The target was the head-tail connector protein from Dethiosulfovibrionaceae.

Target sequence: MTVTEPITLDEAKAHLRVEFADDDAYISALITAAREYAEAFQNRLIAARTWGEGETAPEGETVEPAGAMERQAMLLLIGHWYANREAVAVGASGSEVPLAATELLYFNRRWPV

Starting minibinder: SLREEMLEVVEELREIVEEDYRRIKAYIKTLPEEDQEELREDLERIYRRRIRILDEWERKVKEGKAKFKSKEEFRAKLISLMN

All structures and outcomes here were computed predictions, not measurements.

Round 1 made I16Q in the binder's first helix, where Ile16 rested against target Trp111. With this mutation, binding was predicted to be compromised, so the starting design remained the running best. Gln16 still met the ring, but binder Arg23 and Ile24 lost contact with target Tyr106, suggesting an indirect cost.

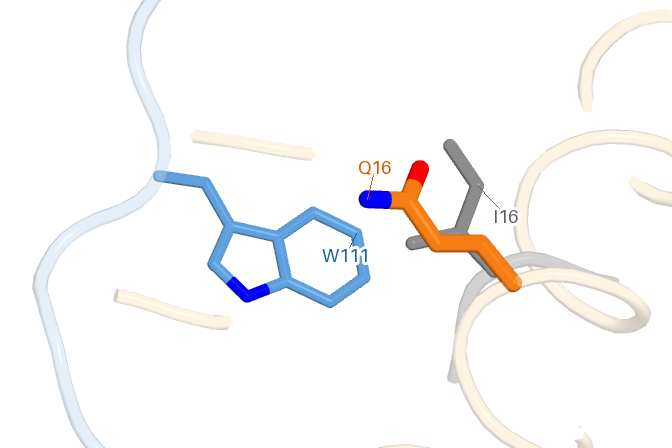
I16Q beside target Trp111, with the old side chain in gray, the new one in orange and the target in blue. Throughout, dashed lines are the polar contacts of just the one model drawn; a bond that most other predictions lack is treated as absent in the text.

Round 2 made D35L in the second helix, where binder Asp35 only grazed target Gln72. The mutation was annotated as affinity-enhancing in the prediction and was carried forward. Leu35 settled against Gln72, and binder Ile24 gained target Met69 and Leu104, though some aromatic contacts disappeared. Leucine probably covered the glutamine without the cost of partly burying a charge.

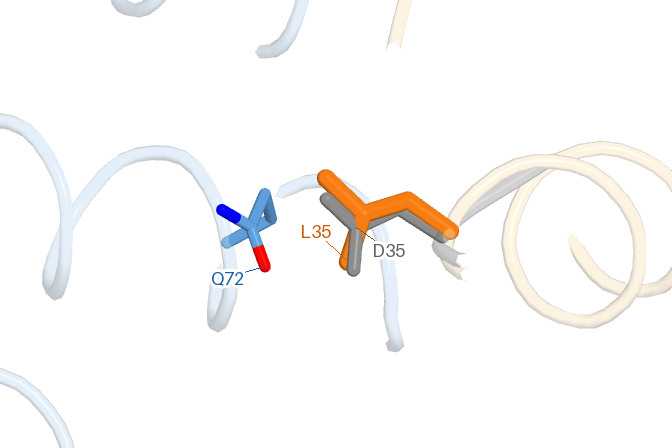
D35L beside target Gln72.

Round 3 repeated I16Q on the Leu35 design, where binder Ile16 still touched target Trp111. Within this binder, the change did not appreciably alter predicted affinity, and it was not kept. Gln16 preserved the contact and nothing was lost elsewhere, so its earlier penalty seemed to depend on context.

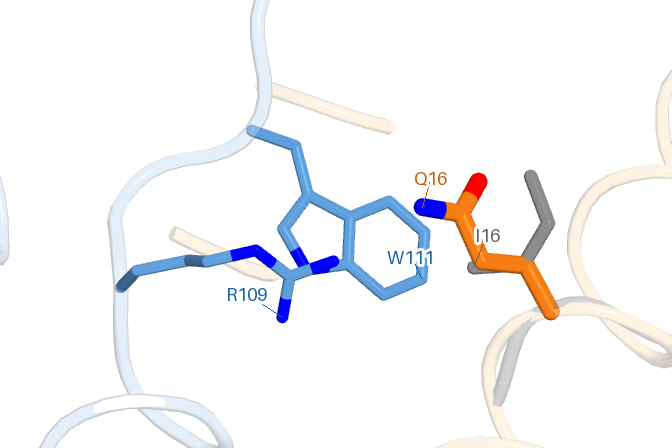
I16Q with target Arg109 and Trp111.

Round 4 combined L13Y and L39F. Binder Leu13 had touched target Trp111, while binder Leu39 lay against target Ala68, Met69 and Leu104. The predicted effect on binding, judged against the running best, was a large reduction, and both were dropped. The new rings kept those partners and Phe39 added target Gln72, but binder Leu35 lost Gln72 and binder Ile24 lost Met69 and Leu104. Extra bulk may have displaced neighbours, though neither mutation was isolated.

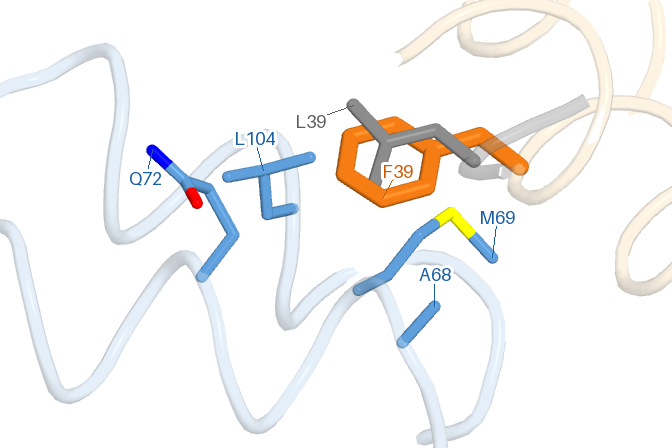
L39F among target Ala68, Met69, Gln72 and Leu104.

Round 5 tried L35M, replacing the binder leucine that covered target Gln72. Versus the running best, this variant was expected to be the weaker binder, so Leu35 stayed. Met35 reached the same partner, and the contacts did not explain the difference.

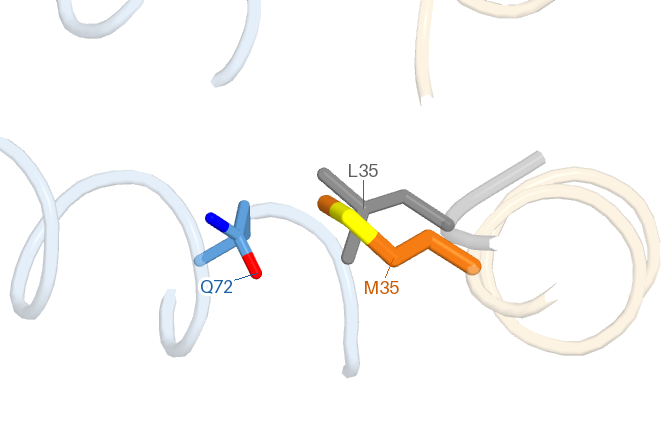
L35M beside target Gln72.

Round 6 made N83E at the binder's C-terminus, where Asn83 touched target Arg110 and Trp111 and hydrogen-bonded to the Trp111 backbone. The predicted effect was much weaker binding, and Asn83 was retained. No reliable bound arrangement emerged. Unlike asparagine, a charged glutamate side chain cannot donate a hydrogen bond, which may have mattered here.

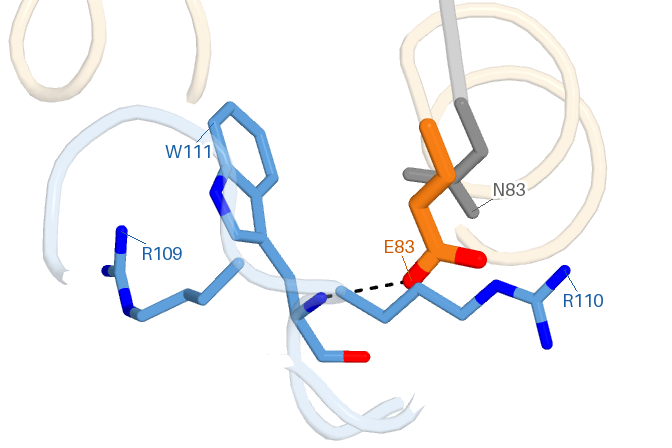
N83E with target Arg109, Arg110 and Trp111.

Round 7 tried L13I in the first helix, where binder Leu13 leaned on target Trp111. With this mutation, binding was expected to be about the same, and the running best stood. Ile13 kept the contact, while binder Ile79 gained target Pro112 and binder Met82 lost Trp111. An equally sized hydrophobic side chain apparently served as well.

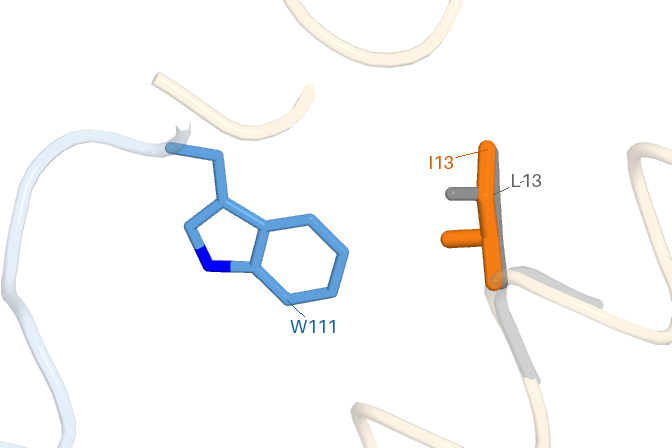
L13I beside target Trp111.

Round 8 made L39K in the second helix, where binder Leu39 met target Ala68, Met69 and Leu104. The computed annotation was strongly affinity-reducing, and the mutation was discarded. The variant could not be placed on the target with confidence, plausibly because lysine brought a charge into a nonpolar patch.

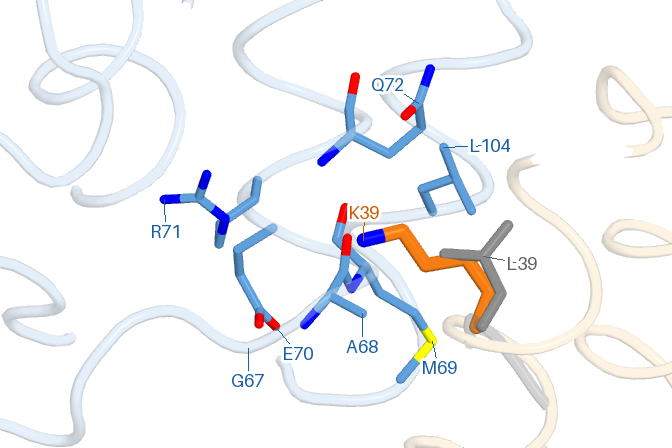
L39K, laid onto the earlier design's pose, with target Gly67, Ala68, Met69, Glu70, Arg71, Gln72 and Leu104.

Round 9 tried Y27S in the first helix, where binder Tyr27 spanned target Ala100, Glu103 and Leu104. The change left the binder's predicted affinity essentially unaltered and was not adopted. Ser27 kept only Glu103, but hydrogen-bonded to it. Binder Tyr21 gained target Phe107, and binder Ile24 traded target Met69 and Leu104 for Glu103 and Tyr106. These gains may have offset the missing ring.

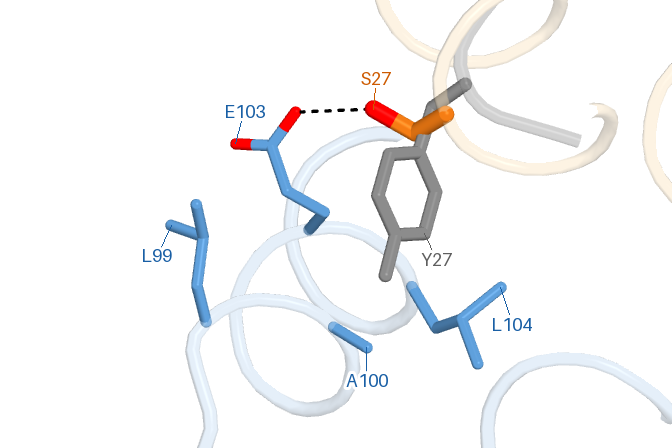
Y27S with target Leu99, Ala100, Glu103 and Leu104.

Round 10 made D20E in the first helix, where binder Asp20 touched target Phe107 and formed a salt bridge with target Arg109. Judged against the running best, the modelled effect on binding was an improvement, and Glu20 was carried forward. It kept both interactions and added target Tyr106, while binder Tyr21 gained Phe107 and binder Leu43 gained target Met69. The extra methylene probably let the acid lie along the rings while still reaching the arginine.

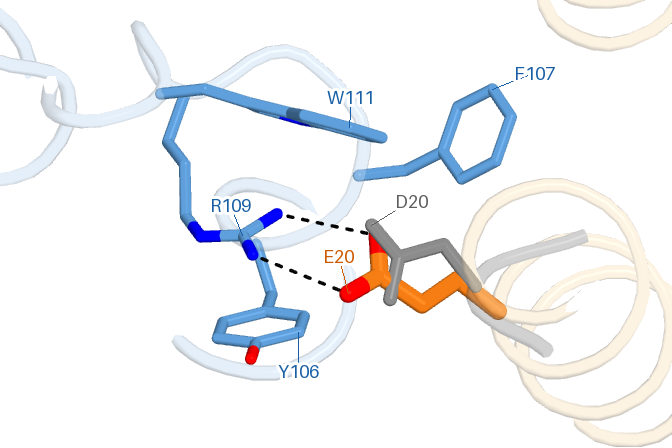
D20E with target Tyr106, Phe107, Arg109 and Trp111.

Round 11 paired V17I with L39F. Binder Val17 had contacted target Trp111, and binder Leu39 the target's Ala68, Met69 and Leu104. Versus the running best, the variant was predicted to be a far weaker binder and was set aside. It gave no dependable bound structure. Phe39 had now appeared in two poor variants, hinting at crowding, but never alone.

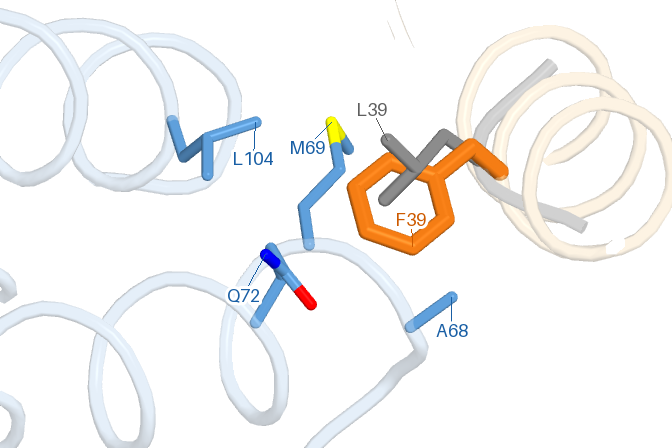
L39F with target Ala68, Met69, Gln72 and Leu104.

Round 12 combined I16V and R50K. Binder Ile16 had touched target Trp111, and Arg50, in the binder's second helix, had hydrogen-bonded to the target's Asn108 and Phe107 backbone. The modelled effect was that binding became much weaker, so neither was kept. Val16 made no consistent contact, and Lys50 held only the backbone bond. Shorter reach at position 16, loss of arginine's branched hydrogen-bonding group, or both could have been responsible.

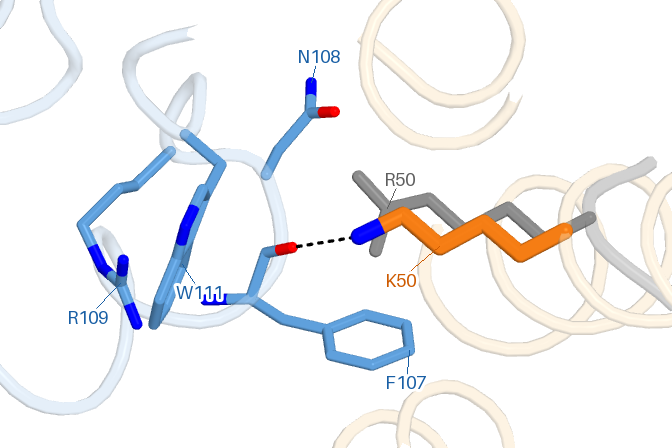
R50K with target Phe107, Asn108, Arg109 and Trp111.

Round 13 made V17L and I24Y in the first helix. Binder Val17 had met target Trp111, and binder Ile24 the target's Met69, Leu104 and Phe107. With both mutations, binding was expected to be severely compromised, and they were dropped. Leu17 kept its partner, whereas Tyr24 left Met69 and Leu104 and hydrogen-bonded to the backbone of target Glu103. Binder Glu20, Tyr21 and Tyr27 also lost contacts, suggesting that one or both larger residues shifted the helix.

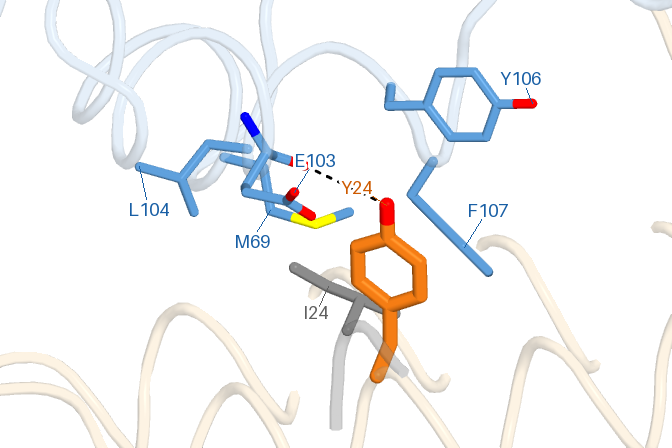
I24Y among target Met69, Glu103, Leu104, Tyr106 and Phe107.

Round 14 tried E20Q, where binder Glu20 lay along target Tyr106 and Phe107 and paired with target Arg109. The prediction marked it as strongly affinity-reducing, so Glu20 stayed. Gln20 retained only Phe107. Since glutamine is nearly the same size, the negative charge and its salt bridge were probably what mattered.

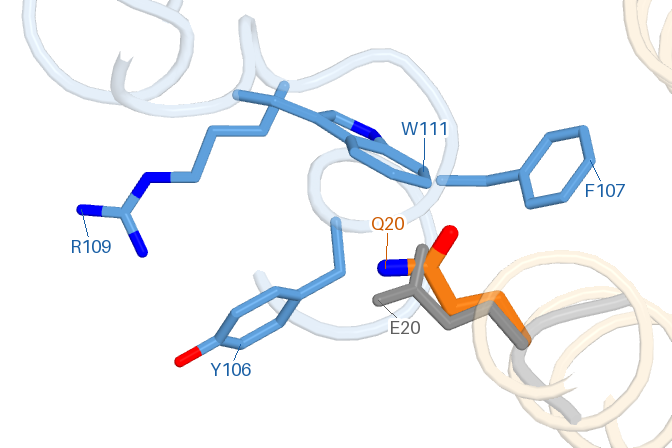
E20Q with target Tyr106, Phe107, Arg109 and Trp111.

Round 15 combined Y27F and I46K. Binder Tyr27 had covered target Ala100, Glu103 and Leu104, and Ile46, in the binder's second helix, had touched target Phe107 and Asn108. Together the changes increased the binder's predicted affinity, and both entered the running best. Each kept its partners, Lys46 added a salt bridge to target Glu70, and binder Glu20 gained a hydrogen bond to target Tyr106. The new charge pair was a plausible cause, but could not be separated from removal of the hydroxyl.

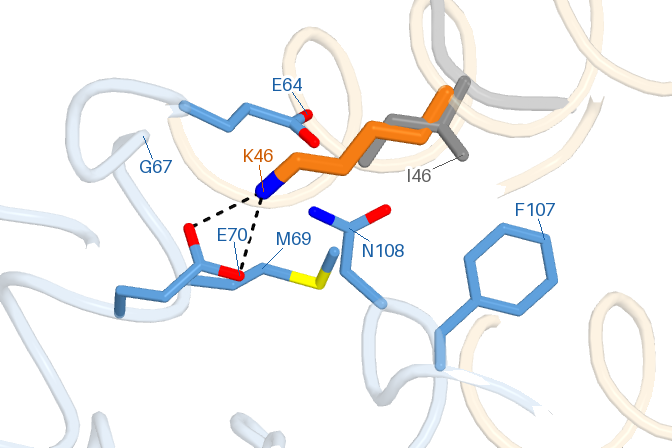
I46K with target Glu64, Gly67, Met69, Glu70, Phe107 and Asn108.

Round 16 made R50M. Binder Arg50 had touched target Phe107 and hydrogen-bonded to target Asn108, while lying near the like charge of target Arg44. Against the running best, the computed effect on binding was a large reduction, and Arg50 was retained. The variant's placement was uncertain. Losing the hydrogen bond, as Lys50 also had, may have outweighed any relief from repulsion.

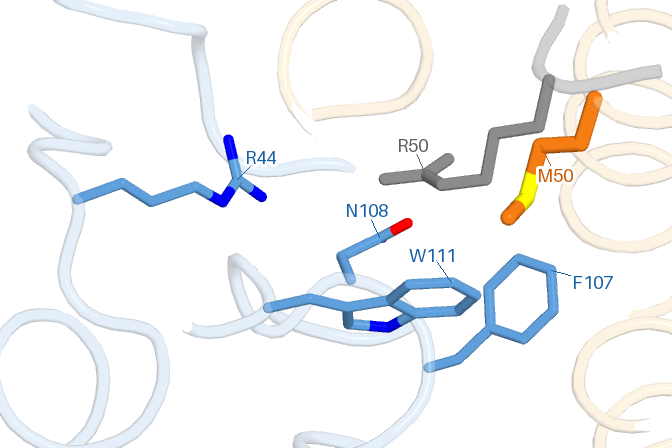
R50M with target Arg44, Phe107, Asn108 and Trp111.

Round 17 paired L39N with K46I. Binder Leu39 had contacted target Ala68, Met69, Gln72 and Leu104, and binder Lys46 the target's Glu70, Phe107 and Asn108. Versus the running best, this was predicted to be the weaker binder, and it was not kept. Asn39 held only Met69, Ile46 lacked the salt bridge, and binder Arg50 lost its bond to Asn108. Reduced nonpolar packing and lost polar interactions could both have contributed.

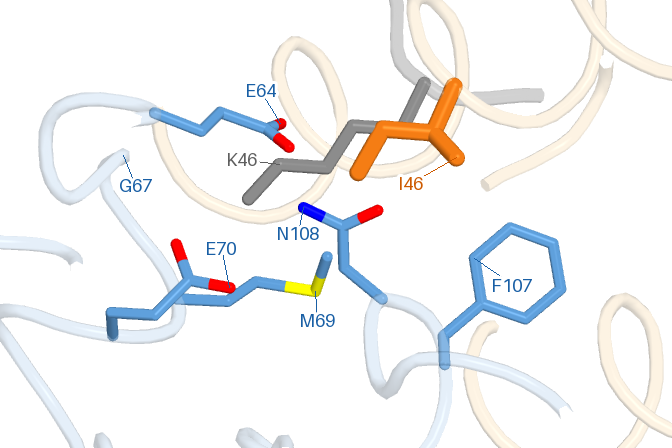
K46I with target Glu64, Gly67, Met69, Glu70, Phe107 and Asn108.

The best design overall came from round 15, carried D20E, Y27F, D35L and I46K, and was predicted to bind far better than the start.

Final sequence: SLREEMLEVVEELREIVEEEYRRIKAFIKTLPEELQEELREDLERKYRRRIRILDEWERKVKEGKAKFKSKEEFRAKLISLMN

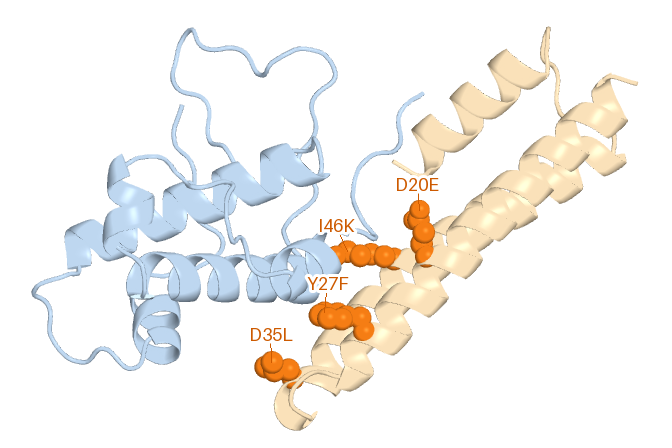
The final complex, with the target in pale blue, the binder in pale orange and side chains differing from the start as orange spheres.

The predictions favored a hydrophobic face supported by specific polar pairs. Binder Leu13, Ile16, Val17, Ile79 and Met82 surrounded target Trp111, with isoleucine tolerated at position 13. Leucine was preferred at binder position 39, against target Ala68, Met69 and Leu104, and at 35, against target Gln72. The clearest polar preferences were binder Glu20 for target Arg109, binder Arg50 for target Asn108, and binder Asn83 for the target Trp111 backbone. Binder Lys46, facing target Glu70, was favored jointly with binder Phe27, although position 27 had also tolerated serine.

The predictions argued against neutralizing binder position 20, or placing lysine at 39, methionine at 35 or 50, or glutamate at 83. Larger side chains at 13, 17, 24 and 39 also looked risky, though that evidence came only from paired mutations.